# Designing a minibinder for a cytochrome P460 domain

The target is a cytochrome P460 domain-containing protein from Pseudomonadota. Its site spans strands, neighboring loops and a helical stretch near the C-terminus.

Target: MSKAAWFLALTLIASAAVAGDERIAFPSDYKSTFTNYLNLDRIQNEDQIIHLFANDTAIEAAQAGRELPNGSVLVGEIYAARKDENGKVQKSSLGLRIRDKLAAVAVMQKGENWGAAMPEDLRNGDWDFAIFSPEGKRLEKDLNACRQCHAPLAGTQHLFSLEHLAR

Starting binder, 81 residues in four helices: NEEIKLELIKQLEKLKKRANEEEKELVELALEALEENPDPEEVYEEVESKAEKIISKYPEVNDFYYQIADLLWDYIDKEKQ

Backbone model:
């Protein structure tokens, strides 16, 4: 009885451990409870705009010059840029891309010891990544692209926007 | 719609809390235009025209203006519905 129950519990846990992004819940109230601290034309994709949000935990630590603690959550809203009738990206009179529909919601979250199981070349300290639809449905995406891009940024806590977050 | 306008004012005041001196001036342009003009497209055109002078002098505030511009575009889009 005891050994059989132990094996059943182990098999259920092993499935959850492989899906690292399952640790990150969609932060459904982020528009009202997080701070929008930066909007940018995406350098990596000329057809996209990103809006960056952070919870108070992340903001307060960054402003104090401290390492962002466990429970820090950052949100990136990824928008399509509006296009003209010829399919070219529209620009404002000041050269800004003009947002169109929200395409995805990317989330970074820091959790205790979350990096321990990651291969070294994909480890971002204790940060991990998830991607959601605009409605908050988890998307099946290869998150290793996110991990590989952020991993070299250890000097800025694996963030491209740390200096903006600290403002 | 007054509800949509009040939410925009709330978001502009929230931005002002993180703003430096020049960035606060950009927010005040938006708040003044909203008070004076009921047409969302005319509000945006007025704000961007006046913001151009500030941004040409202080190019580093462009990212902050981007947050204001996005709120104004959202306001235009919501008022069309």
């Amino acid at each position: 009885m005891s050994k059989a129950a132990w094996f059943l519990a182990l098999t259920l846990i092993a499935s959850a451990a492989v899906a690292g992004d399952e640790r990150i819940a969609f932060p459904s109230d982020y528009k009202s409870t997080f701070t929008n601290y930066l909007n940018l034309d995406r350098i990596q994709n000329e057809d996209q705009i990103i809006h960056l949000f952070a919870n108070d935990t992340a903001i307060e630590a960054a402003q104090a010059g401290r390492e962002l603690p466990n429970g820090s959550v950052l949100v990136g809203e990824i928008y399509a840029a509006r296009k003209d009738e010829n399919g070219k990206v529209q620009k404002s009179s000041l050269g800004l891309r003009i947002r169109d529909k929200l395409a995805a919601v990317a989330v970074m979250q820091k959790g205790e010891n979350w990096g321990a199981a990651m291969p070294e070349d994909l480890r971002n300290g204790d940060w991990d990544f998830a991607i959601f639809s605009p409605e908050g449905k988890r998307l099946e995406k290869d998150l290793n692209a996110c991990r590989q891009c952020h991993a070299p940024l250890a000097g800025t806590q694996h963030l491209f926007s740390l200096e903006h977050l600290a403002r | 719609n007054e509800e949509i306008k009040l939410e925009l004012i709330k978001q502009l005041e929230k931005l002002k809390k993180r703003a430096n001196e020049e960035e606060k001036e950009l927010v005040e342009l938006a708040l003044e235009a909203l008070e004076e003009n009921p047409d969302p497209e005319e509000v945006y055109e007025e704000v961007e025209s006046k913001a151009e002078k500030i941004i040409s002098k202080y190019p580093e505030v462009n990212d902050f203006y981007y947050q204001i511009a996005d709120l104004l575009w959202d306001y235009i889009d919501k008022e069309k519905q």

All structures and outcomes here are computed predictions, not measurements. Each round makes swaps in the incumbent, the best binder so far.

## Round 1

Problem: What follows from Glu52 to Phe in helix 3 and Gln67 to Lys in helix 4?

Solution: The design ranks far lower, with no reliable placement on the target. Originally, Glu52 rests against target Leu94 and Gln67 hydrogen-bonds to target Asn36. Either swap could be responsible.

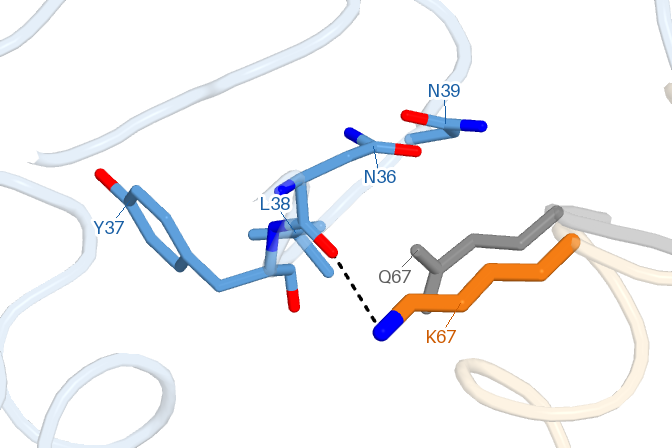
Gln67 to Lys near target Asn36 and Asn39, with the old side chain gray, the new orange and target residues blue. In every panel, a dashed line is a polar contact in that particular model; the text follows the consensus of the predictions, so the two can differ.

## Round 2

Problem: How do Glu48 to Lys in helix 3 and Asp70 to Asn in helix 4 fare?

Solution: They come out far behind in the prediction, and docking becomes uncertain. Glu48 normally hydrogen-bonds to target Ser93, while Asp70 meets target His51. Lysine cannot accept hydrogen bonds as glutamate does, which may contribute.

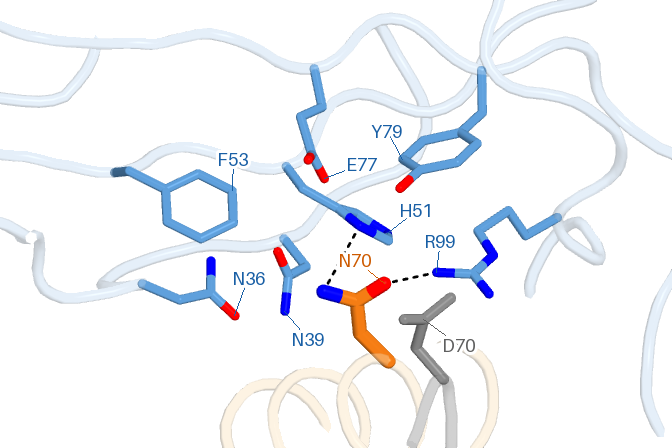
Asp70 to Asn near target Asn39, His51 and Arg99.

## Round 3

Problem: What about Arg18 to Gln in helix 1 with Tyr66 to Phe in helix 4?

Solution: Predicted binding is far worse, and no dependable arrangement emerges. The swaps remove the arginine that hydrogen-bonds to target His164's backbone and the tyrosine hydroxyl suited to bonding with target Asp41 and Arg97's backbone.

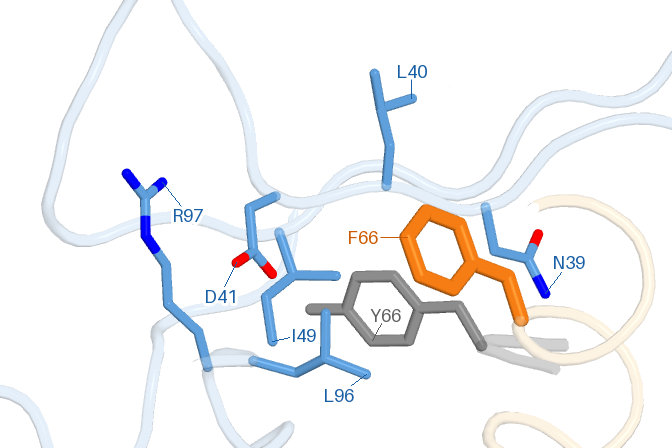
Tyr66 to Phe near target Asp41, Leu96 and Arg97.

## Round 4

Problem: What if Tyr66 to Phe accompanies Asp63 to Ser, also in helix 4?

Solution: This ranks far lower. Phe66 stays against target residues 39–41 and Leu96 but loses the hydrogen bonds to Asp41 and Arg97. Ser63 only grazes target Leu38, where aspartate sat closely. These losses apparently outweigh a new bond from binder Arg18 to target Arg167.

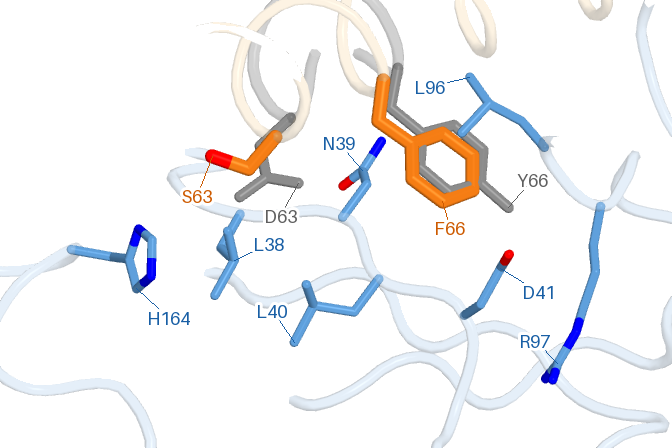
Tyr66 to Phe and Asp63 to Ser near target Leu38, Asp41 and Arg97.

## Round 5

Problem: Where do Asn20 to Glu, in a loop, and Gln67 to Ser leave the design?

Solution: Far behind in the prediction, without a trustworthy docked position. Asn20 only brushes target Arg167, so shortening Gln67, which reaches target Asn36 and Asn39, is a plausible but unproven cause.

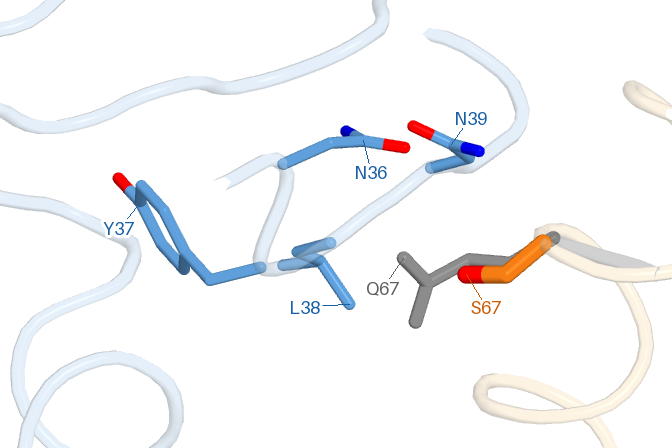
Gln67 to Ser near target Asn36 and Asn39.

## Round 6

Problem: What comes of Glu21 to Pro in helix 2 and Glu41 to Lys in helix 3?

Solution: The ranking is about unchanged, and the incumbent stays. Neither position steadily contacts the target, before or after, which probably explains the tolerance.

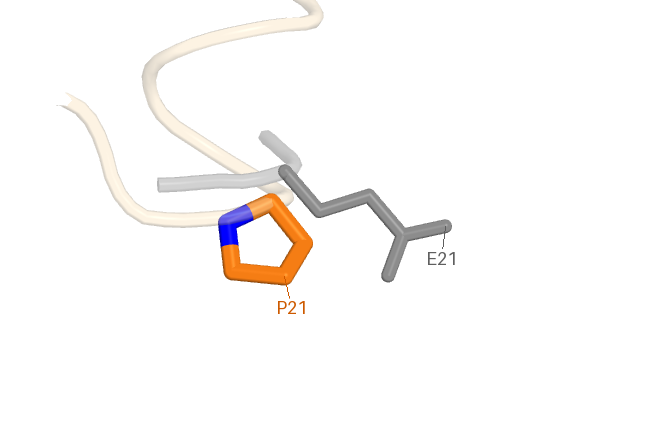
Glu21 to Pro, with no target residue close enough to draw.

## Round 7

Problem: How does Glu48 to Ala with Asp70 to Leu compare?

Solution: It is predicted to bind far worse, with its placement unresolved. Alanine cannot supply Glu48's side-chain hydrogen bonding at target Ser93, and leucine puts a nonpolar group where Asp70 meets target His51. Either could hurt.

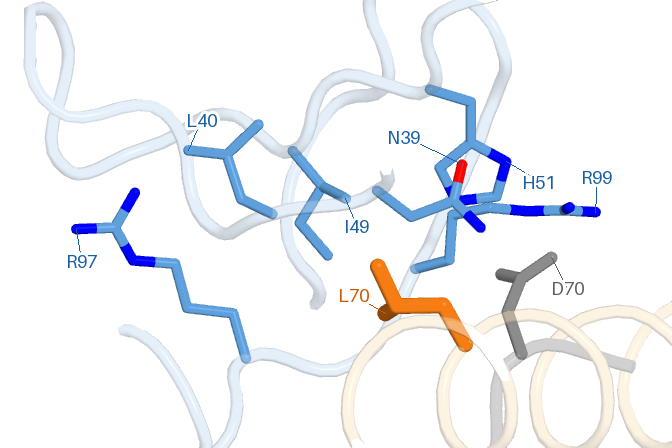
Asp70 to Leu near target Asn39, His51 and Arg99.

## Round 8

Problem: What happens with Asp70 to Thr and Asp77 to Glu, both in helix 4?

Solution: The pair comes out ahead in the prediction and joins the incumbent. Thr70 trades contact with target His51 for a hydrogen bond to Asn39. The longer Glu77 moves its salt bridge from target Arg82 to Arg99, and binder Arg18 gains hydrogen bonds to target Arg167. Better-matched polar partners may explain the gain, though neither swap is isolated.

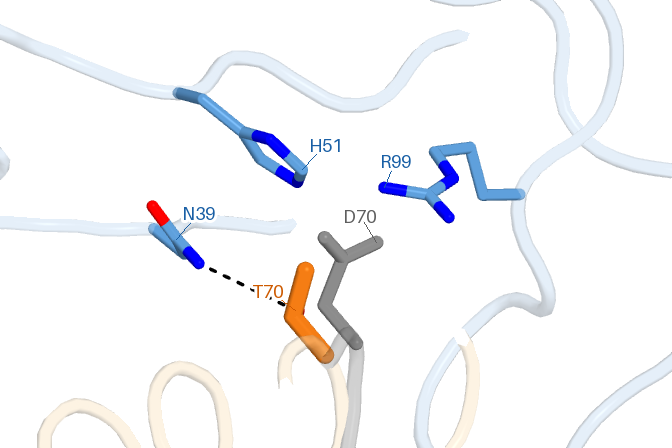
Asp70 to Thr near target Asn39, His51 and Arg99.

## Round 9

Problem: What do Glu52 to Ala and Gln67 to Leu do?

Solution: They rank about level with the incumbent and are not kept. Ala52 nearly loses touch with target Leu94. Leu67 gives up the hydrogen bonds to target Asn36 but lies along strand residues 36–39. The swaps may both be neutral, or may cancel.

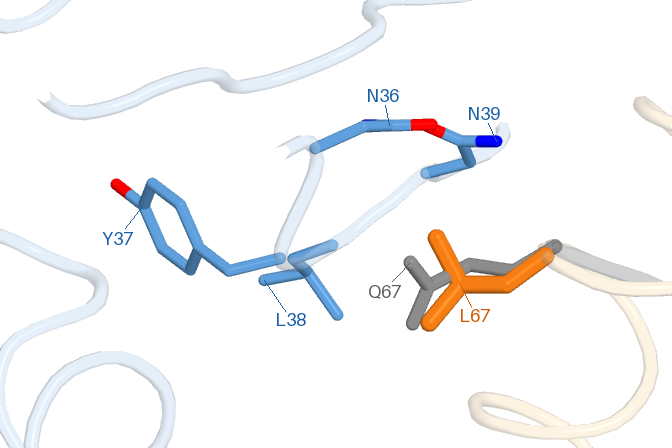
Gln67 to Leu near target Asn36, Tyr37, Leu38 and Asn39.

## Round 10

Problem: And Gln67 to Leu with Tyr65 to Trp in helix 4?

Solution: This design is predicted to bind better and becomes the incumbent. Trp65 meets target Leu94 and Leu96 as tyrosine did, with a larger ring system. Leu67 replaces hydrogen bonding with close contact along target residues 36–38, and binder Asp63 gains a bond to target His164. Burying more nonpolar surface is a plausible shared benefit.

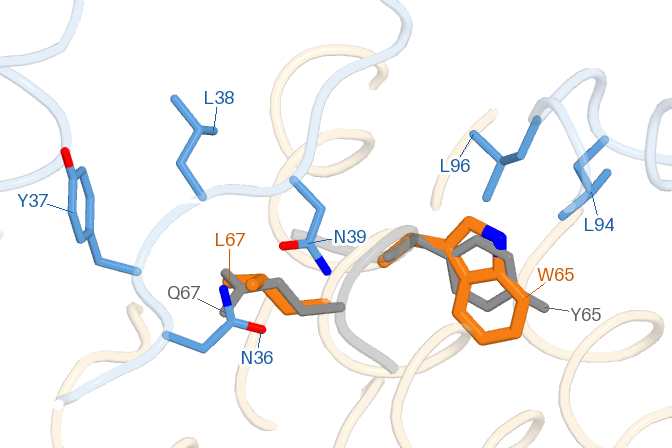
Gln67 to Leu and Tyr65 to Trp near target Tyr37, Leu38, Leu94 and Leu96.

## Round 11

Problem: How do Asp63 to Thr and Trp73 to Met, both in helix 4, perform?

Solution: The design ranks lower. Thr63 loses the hydrogen bond to target His164 and only skims Leu38. Met73 leaves target Leu96, as does binder Trp65, suggesting a looser hydrophobic cluster.

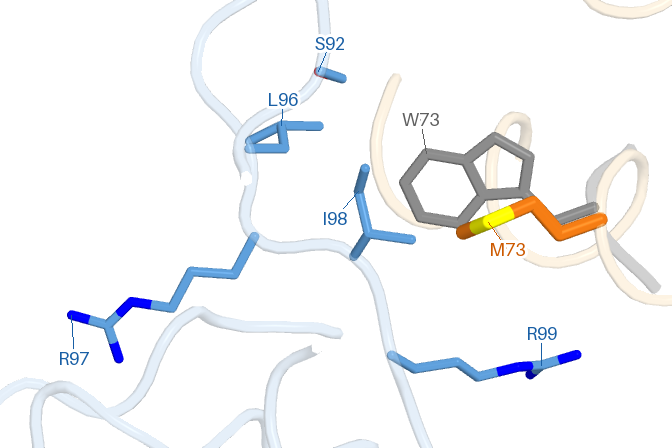
Trp73 to Met near target Leu96, Ile98 and Arg99.

## Round 12

Problem: What results from Trp65 to Phe and Asp74 to Glu in helix 4?

Solution: The prediction puts them far behind. Yet Phe65 still meets target Leu94 and Leu96, and Glu74 keeps the salt bridge to target Arg99. The contacts do not explain the drop.

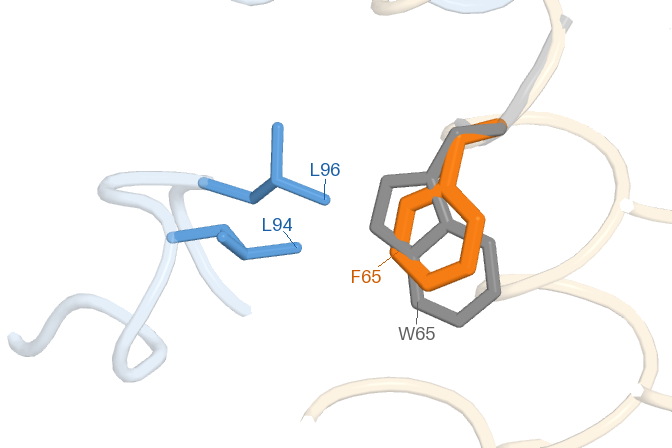
Trp65 to Phe near target Leu94 and Leu96.

## Round 13

Problem: How do Glu52 to Asp and Tyr66 to Met compare?

Solution: They rank far lower. Asp52 retains target Leu94, but Met66 loses the hydrogen bonds to target Asp41 and Arg97, and both binder Trp65 and Trp73 lose target Leu96. Losing tyrosine seems the likelier cause.

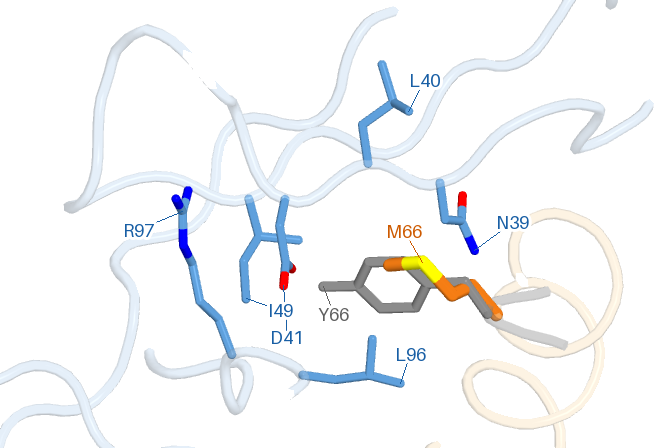
Tyr66 to Met near target Asp41, Leu96 and Arg97.

## Round 14

Problem: What about Glu23 to Asp in helix 2 with Asp74 to Asn?

Solution: Predicted binding is worse. Asp23 preserves the salt bridge to target Arg167, whereas neutral Asn74 offers target Arg99 only a hydrogen bond in place of a salt bridge. The missing charge may be the cost.

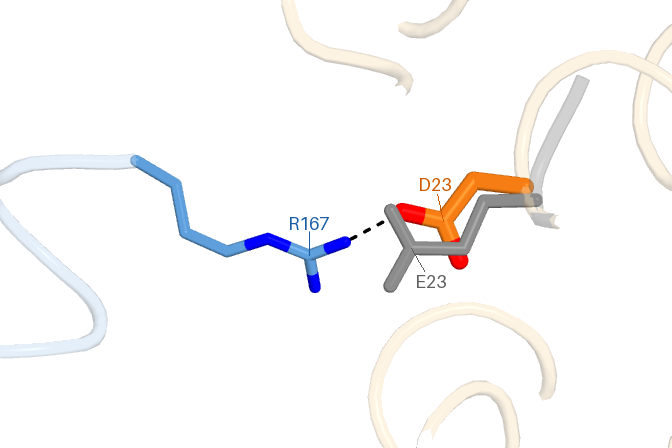
Glu23 to Asp near target Arg167.

## Round 15

Problem: Where does Glu48 to Lys with Tyr66 to Gln rank?

Solution: Far lower, and the model finds no convincing fit. The swaps remove the carboxylate at target Ser93 and the aromatic ring against target residues 39–41 and Leu96, possibly disturbing both patches.

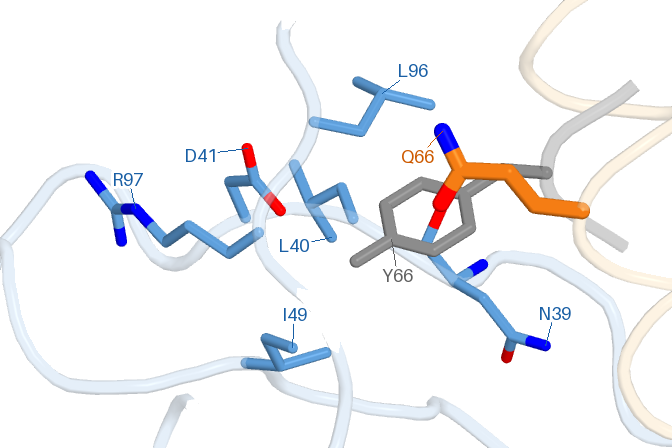
Tyr66 to Gln near target Asn39, Asp41 and Leu96.

## Round 16

Problem: What follows from Phe64 to Asn in helix 4 and Asp74 to Ser?

Solution: The design falls far behind in the prediction, its position uncertain. Serine cannot keep the salt bridge to target Arg99. Phe64 scarcely reaches target Arg167, but might support the binder's own fold.

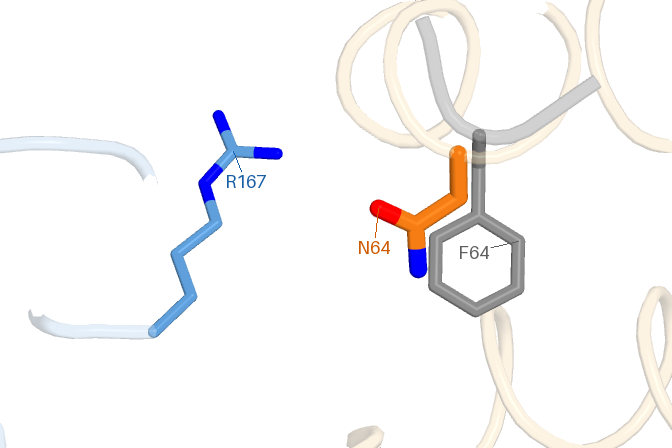
Phe64 to Asn near target Arg167.

## What this target wants

The best design comes from round 10 and carries Trp65, Leu67, Thr70 and Glu77. It ranks far higher than the start, with a confidently predicted interface.

Final binder: NEEIKLELIKQLEKLKKRANEEEKELVELALEALEENPDPEEVYEEVESKAEKIISKYPEVNDFWYLIATLLWDYIEKEKQ

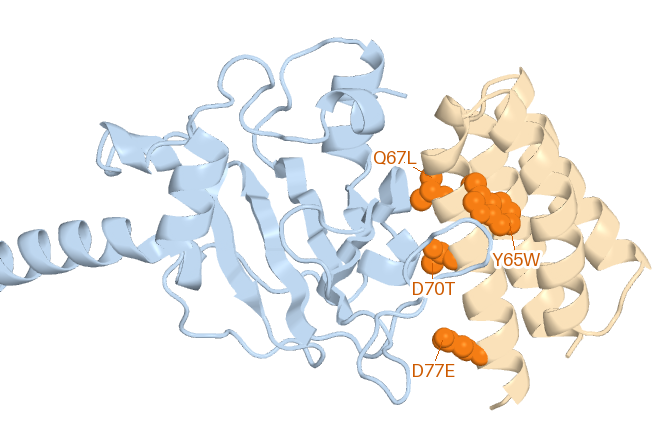
The final complex, target pale blue and binder pale orange, with changed side chains as orange spheres.

Binder helix 4 carries most of the interface. The predictions favor Tyr66, combining a ring with hydrogen bonding to target Asp41 and Arg97, and large aromatics at binder positions 65 and 73 against the target's Leu94–Leu96 loop. Along the target strand, they favor nonpolar Leu67 and a small hydroxyl side chain, Thr70, facing Asn39.

Around this center, the favored binder offers acids: Asp74 and Glu77 for target Arg99, Glu23 for Arg167, Asp63 for His164 and Glu48 for Ser93. Binder Arg18 grips the target's C-terminal backbone.

Because swaps come in pairs, individual preferences remain inferences. The predictions argue against replacing binder Tyr66 or Glu48, shrinking its tryptophans, or neutralizing Asp63 or Asp74.